Substitutions in a nanobody against a T9SS domain protein

The target, a T9SS C-terminal target domain-containing protein from Ignavibacteriota, possibly one domain of it: MKLLVKYDPVENNDFSIIPKIFSLSQNYPNPFNPTTKIKYSLPIDARVNLIIYDILGREVKRLVSDEIIKAGNHTVEFNGTNLASGVYFYRLETDKFTDTKKMVLVK

The starting nanobody: QVQLVESGGGLVQPGGRLRLSCAASGFTFPIGAMQWYRQSPGTERELVAAIYAFFGFIDYGDSVKGRFTISRDNAKTTVYLEMNSLKPEDTATYYCSAHAGDDQYWGRGTQVTVSS

Computed backbone of the complex, before any changes:
Amino acid sequence: MKLLVKYDPVENNDFSIIPKIFSLSQNYPNPFNPTTKIKYSLPIDARVNLIIYDILGREVKRLVSDEIIKAGNHTVEFNGTNLASGVYFYRLETDKFTDTKKMVLVK
Amino acid sequence: QVQLVESGGGLVQPGGRLRLSCAASGFTFPIGAMQWYRQSPGTERELVAAIYAFFGFIDYGDSVKGRFTISRDNAKTTVYLEMNSLKPEDTATYYCSAHAGDDQYWGRGTQVTVSS
Repeated sequence: MKLLVKYDPVENNDFSIIPKIFSLSQNYPNPFNPTTKIKYSLPIDARVNLIIYDILGREVKRLVSDEIIKAGNHTVEFNGTNLASGVYFYRLETDKFTDTKKMVLVK
Repeated sequence: QVQLVESGGGLVQPGGRLRLSCAASGFTFPIGAMQWYRQSPGTERELVAAIYAFFGFIDYGDSVKGRFTISRDNAKTTVYLEMNSLKPEDTATYYCSAHAGDDQYWGRGTQVTVSS
């Protein structure tokens, strides 16, 4: 027989850890060579895609691929070593929030 | 067969305005970006404005921000540059450029002269 233990939510003081809104931040550094960090915030657990596109709208990398991510602040590192210098876009998609930012790879 | 044709250049007084057009034709690949560049004699071409088709992002050169506006038609075959508050320093040949496939294409340019 399996024992199921159920916790109540943690009281107080955890509000500073859980962001209040969805957001996608500008990558840093930008321009970058060859690595940068992309930060996003989830106020609730969500199914997330974080995808890199080139200027023609072609998908060049999936940083997060249809994955349930817990509420919180998240950082993903992107390595552009195998890409040509130029303009790229990164797009965060969830059921409730979509945003796209531009970044510049300079090798 | 690929062609970029600029129009709308001319002579205008300082503080005036002009609207440039660039018509694209003959492309067999989708156009991912269209840009305006400019060049004065003895200088290198500089980016004035860019519009990126897939997500609709727009860039401007620092010297034209707030004065120039790039846009495109719904068919995505013509790009425009609305130039306001023109200065003598804006005098240049203006070139349309497009990225399609793995190549960058150029028009022949149109002259803009801002002079008293």

The site combines the target's strand residues Tyr53, Phe89, Arg91, Thr100 and Lys102 with its loop from Asp54 to Arg58. Numbering is sequential along each chain, not by an antibody scheme. Each trial alters the running best, initially the starting nanobody. All structures and outcomes are computed predictions, not measurements.

What does G32D+Y52E do to predicted affinity? Lowers it sharply. The binder's Tyr52 in CDR2 lies against target Ile55, Val87 and Phe89, while its Gly32 in CDR1 grazes target Ile55 and Leu56. The variant has no reliable pose. Carboxylates probably suit this greasy patch poorly, though either could be responsible.

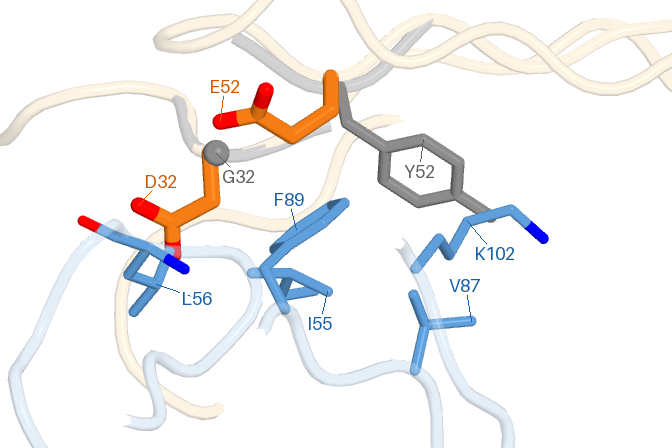
Y52E and G32D laid onto the earlier pose near target Ile55, Leu56, Val87 and Phe89, with old side chains gray, new ones orange and target residues blue. These views use one predicted model apiece and draw its polar contacts as dashes; the discussion ignores those that don't recur across predictions.

Any binding benefit from F55Y+H99L? No predicted benefit or harm, so the running best stays. The binder's Phe55 in CDR2 meets target Tyr53, Phe89, Arg91 and Thr100, whereas tyrosine keeps only Arg91. In CDR3, Leu99 touches target Ile55 as histidine does. The binder's Phe54 picks up target Phe89 and Thr100, perhaps offsetting losses that include the salt bridge from binder Asp102 to target Arg58.

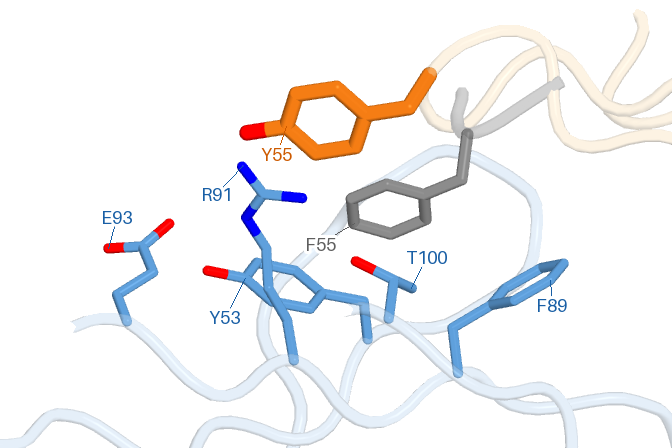
F55Y with target Tyr53, Phe89, Arg91 and Thr100.

Can G32Y+G101Y be regarded as beneficial? No, it is predicted to be detrimental. The binder's Tyr32 presses on target Ile55 and Leu56, but Tyr101 in CDR3 finds no stable partner where glycine grazes Leu56. Binder Tyr52 loses target Val87, and binder Phe55 loses target Tyr53 and Phe89. Despite new contacts from binder Phe54, the added bulk seems to unsettle CDR2.

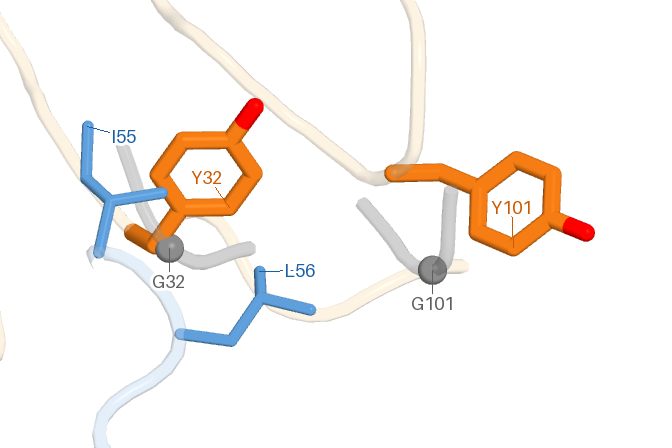
G32Y and G101Y with target Ile55 and Leu56.

Does Y52R+F55W outperform the running best? No, it is predicted to fall far short, without a dependable pose. Both original binder rings rest on target Phe89. Arginine may bring charge into a nonpolar spot, and tryptophan may be too large, but the trial cannot separate these effects.

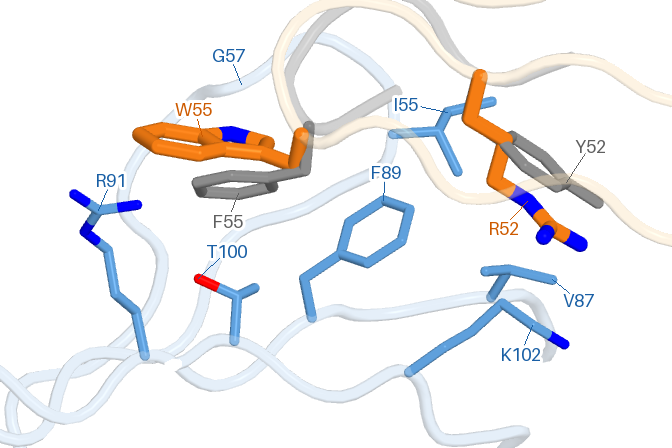
F55W and Y52R laid onto the earlier pose near target Ile55, Phe89, Arg91 and Thr100.

Quick check on D59P: gain, loss or wash? A large predicted loss. The binder's Asp59 in CDR2 forms a salt bridge with target Lys102, and the variant finds no convincing pose. Proline removes the charge and also constrains the backbone, and either could matter.

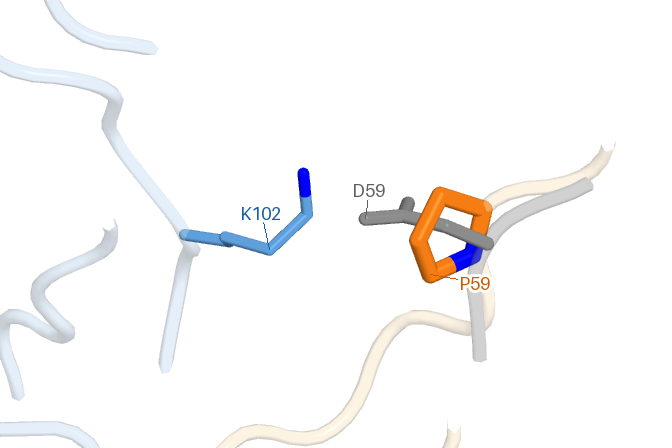
D59P laid onto the earlier pose near target Lys102.

If you tried Y52W+D102E, what would you anticipate? A steep decline in predicted binding, with no trustworthy pose. Glutamate keeps the charge that binder Asp102 offers target Arg58, but reaches farther. Tryptophan stays aromatic, but may crowd target Ile55, Val87 and Phe89. Size could be the trouble at either position.

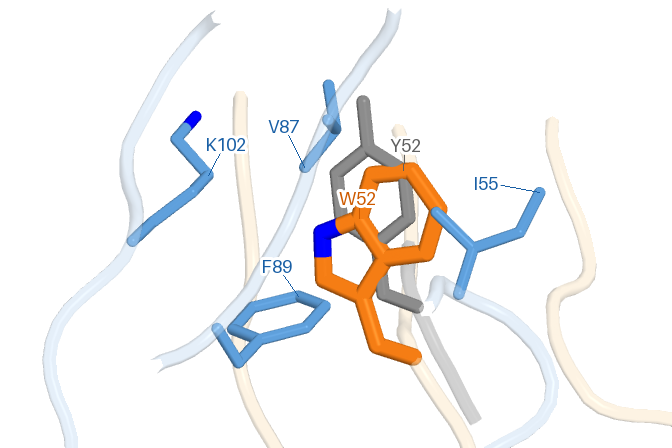
Y52W with target Ile55, Val87, Phe89 and Lys102.

What does F55S+G101V do to modelled affinity? Lowers it. Serine only brushes target Arg91, giving up the ring's packing on Tyr53, Phe89 and Thr100. The binder's Val101 gains a firmer hold on target Leu56, but its Asp102 loses the salt bridge to target Arg58. The losses apparently outweigh the gain.

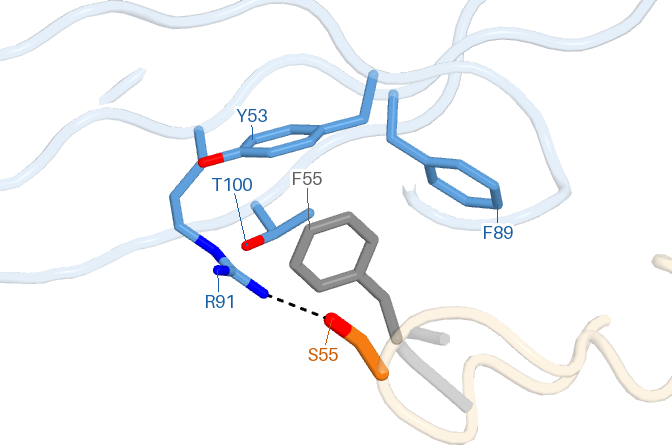
F55S with target Tyr53, Phe89, Arg91 and Thr100.

Any benefit from Y52I+H99R? None, it is a severe predicted liability. Both original binder residues lean on target Ile55, and the variant cannot be placed with confidence. Isoleucine is hydrophobic but lacks a flat ring, while arginine adds charge beside a nonpolar side chain. Either might spoil the fit.

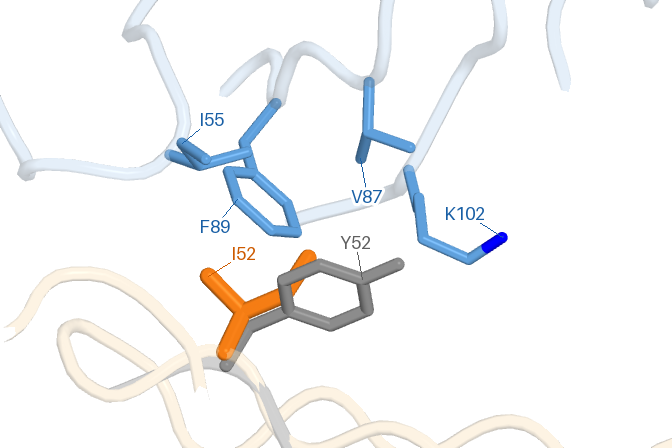
Y52I laid onto the earlier pose near target Ile55, Val87 and Phe89.

Can A33V+G101N be considered helpful? Yes, it is predicted to be beneficial and becomes the running best. In CDR1, the binder's Ala33 hardly reaches target Ile55, whereas valine nestles against it. Binder Asn101 only skims target Leu56, as glycine does. Better hydrophobic packing is the likelier explanation, though neither substitution is tested alone.

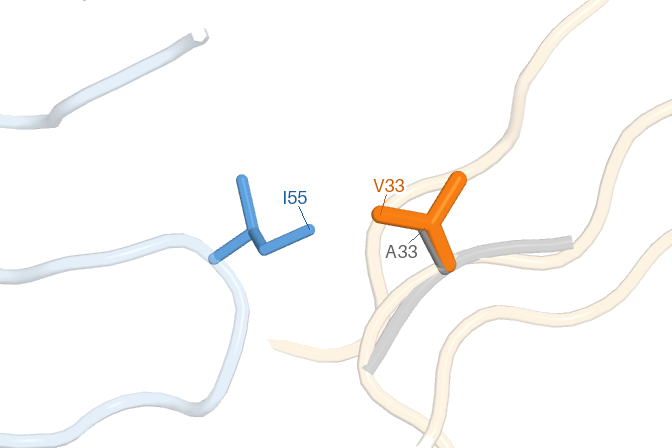
A33V with target Ile55.

Does F54W+D102Q outperform the running best? No, it underperforms badly in the prediction. The binder's Trp54 keeps phenylalanine's contacts with target Leu56 and Gly57 and adds a hydrogen bond to the Leu56 backbone. Neutral Gln102, however, gives up the salt bridge to target Arg58. That may contribute, but F55Y+H99L loses the same bridge without net harm, so the contacts leave the size of the drop unexplained.

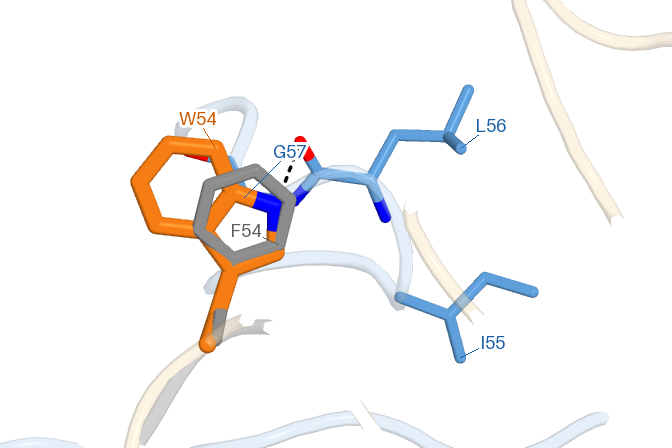
F54W with target Ile55, Leu56 and Gly57.

Is F57S a gain, a loss or a wash? A heavy predicted loss, with no credible pose. The binder's Phe57 in CDR2 spreads across target Phe89, Thr100, Lys101 and Lys102. A small, polar serine presumably cannot cover that surface.

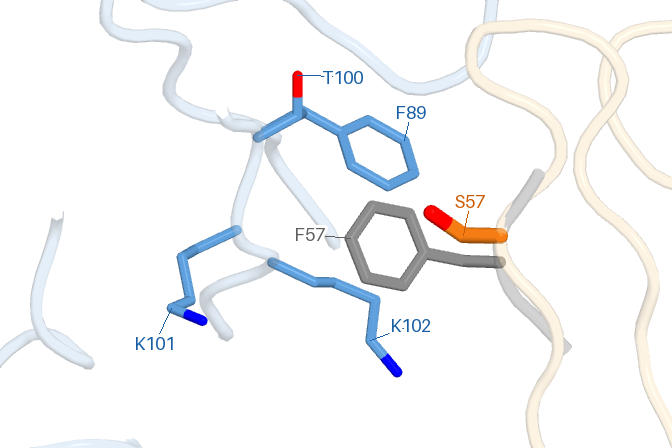
F57S with target Phe89, Thr100, Lys101 and Lys102.

What would you expect from V33P? A decline in predicted binding. Proline still meets target Ile55, as valine does, but binder Tyr52 loses target Val87. Its rigid ring may shift the backbone, though the contacts give only a weak clue.

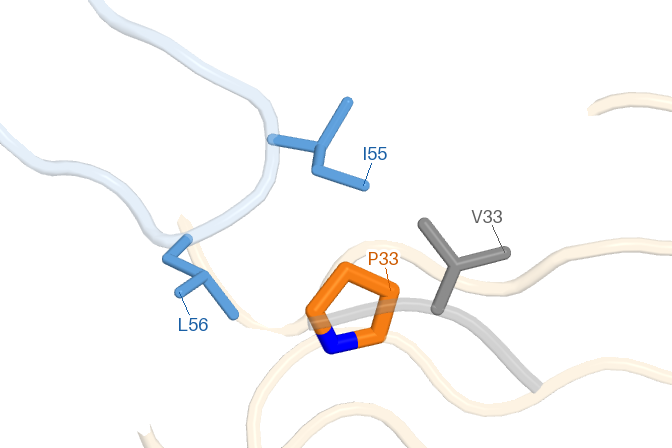
V33P with target Ile55 and Leu56.

What does A53I do to predicted affinity? Raises it, and the variant becomes the running best. Neither alanine nor isoleucine at this CDR2 position makes lasting contact with the target, and binder Phe55 even loses target Arg91. The contacts do not explain the gain, which might come from support for the loop's shape.

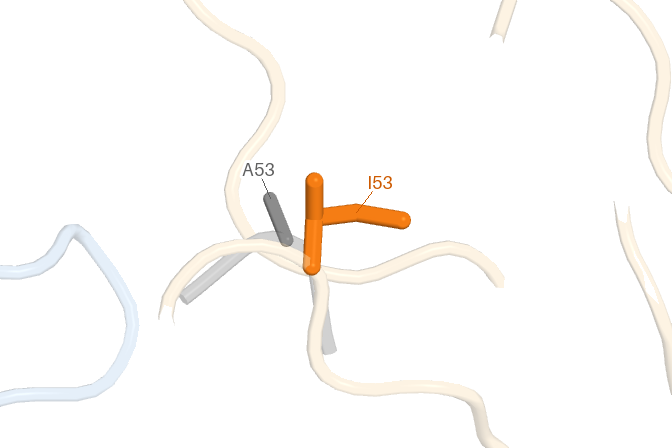
A53I, with no target residue close enough to be drawn.

Any binding benefit from Y52S+F55H? None, it is a major predicted liability and yields no reliable pose. Serine removes the ring against target Ile55, Val87 and Phe89, while histidine puts a more polar ring by target Tyr53, Phe89 and Thr100. Together they probably strip away too much hydrophobic surface.

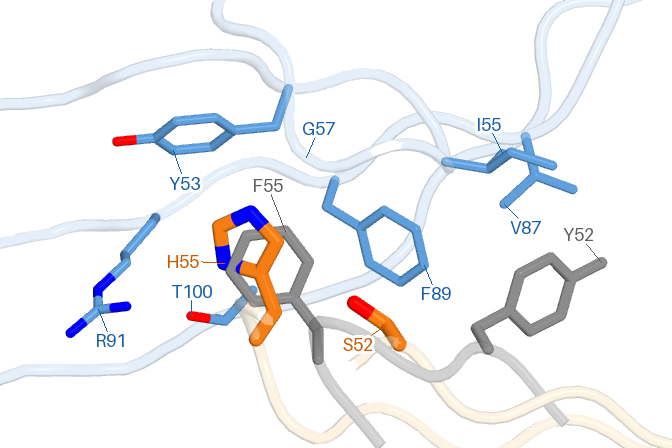
F55H and Y52S laid onto the earlier pose near target Tyr53, Ile55, Val87, Phe89 and Thr100.

Can F54K be regarded as beneficial? No, it is predicted to be inconsequential and is not kept. Lysine rests on target Gly57 just as phenylalanine does, and binder Phe55 regains target Arg91. The aliphatic stem of lysine seems sufficient for this modest contact.

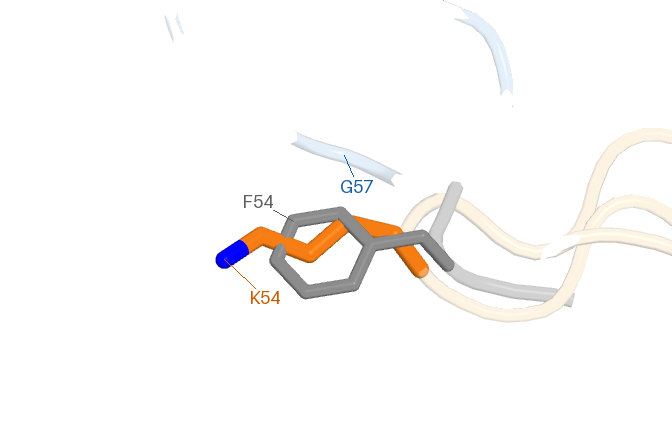
F54K with target Gly57.

Does F57E outperform the running best? No, it is predicted to underperform. Glutamate keeps target Phe89 but loses Thr100, Lys101 and Lys102, forming no salt bridge with either lysine. Binder Phe55 gains target Gly57 without making up the deficit. As with serine, the ring's broad coverage appears to be missed.

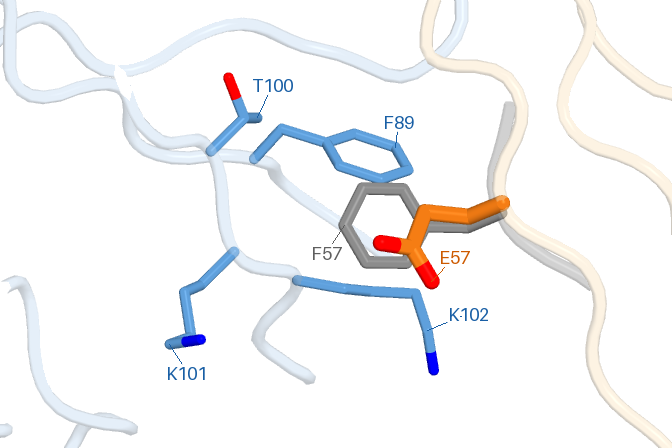
F57E with target Phe89, Thr100, Lys101 and Lys102.

Quick check on V33L+Y52F: gain, loss or wash? A predicted wash, leaving the running best in place. The binder's Leu33 still touches target Ile55, and its Phe52 retains target Ile55, Val87 and Phe89 while adding Lys102. This suggests that tyrosine's ring matters more than its hydroxyl.

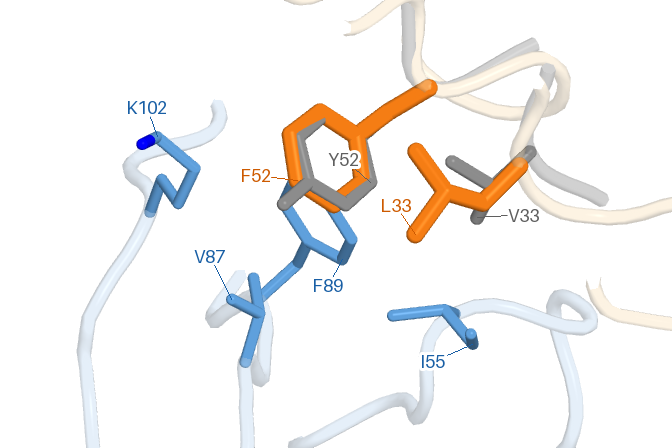
Y52F and V33L with target Ile55, Val87, Phe89 and Lys102.

If you tried F54K+F55L, what would you anticipate? An improvement in predicted binding, making this the running best. Binder Lys54 stays on target Gly57. Binder Leu55 keeps target Tyr53 and Phe89, trades Thr100 for Gly57, and gains a backbone hydrogen bond with Arg91. Binder Tyr52 lets go of target Val87, and binder Phe57 of target Lys101. Since F54K alone changes little, leucine's fit probably supplies the gain, possibly helped by the lysine.

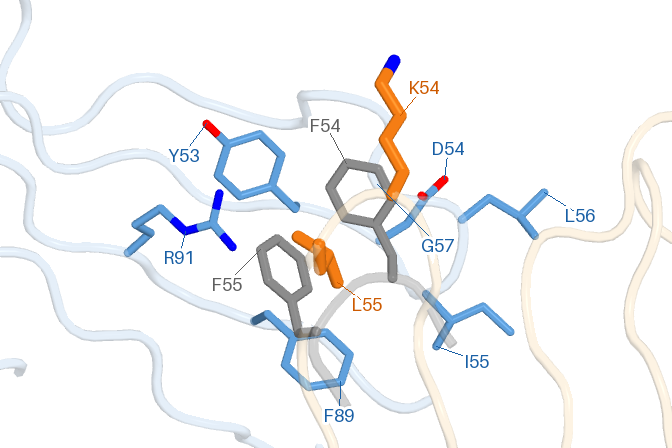
F55L and F54K with target Tyr53, Gly57, Phe89 and Arg91.

The overall best carries A33V+A53I+F54K+F55L+G101N. It is predicted to bind far better than the starting nanobody, with a confidently modelled interface.

Its sequence: QVQLVESGGGLVQPGGRLRLSCAASGFTFPIGVMQWYRQSPGTERELVAAIYIKLGFIDYGDSVKGRFTISRDNAKTTVYLEMNSLKPEDTATYYCSAHANDDQYWGRGTQVTVSS

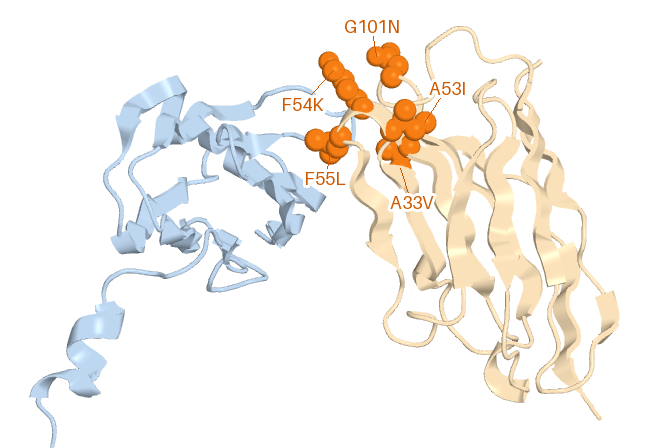
The final complex, with the target pale blue, the binder pale orange and side chains that differ from the start as orange spheres.

What does this target want from a binder? The predictions favor hydrophobic cover for its Ile55 and Phe89, supplied mainly by CDR2. On the binder, that means tyrosine or phenylalanine at 52, phenylalanine at 57, leucine at 55, and valine or leucine at 33, with His99 also against target Ile55. Isoleucine is favored at binder position 53 despite making no steady contact, while position 54 tolerates lysine. The best design also retains salt bridges from binder Asp59 to target Lys102 and from binder Asp102 to target Arg58.

The predictions disfavor proline at binder positions 33 and 59, and serine or glutamate at 57. They also caution against other residues at 52, serine, histidine or tryptophan at 55, aspartate or tyrosine at 32, and replacing Asp102, although that evidence comes entirely from paired substitutions.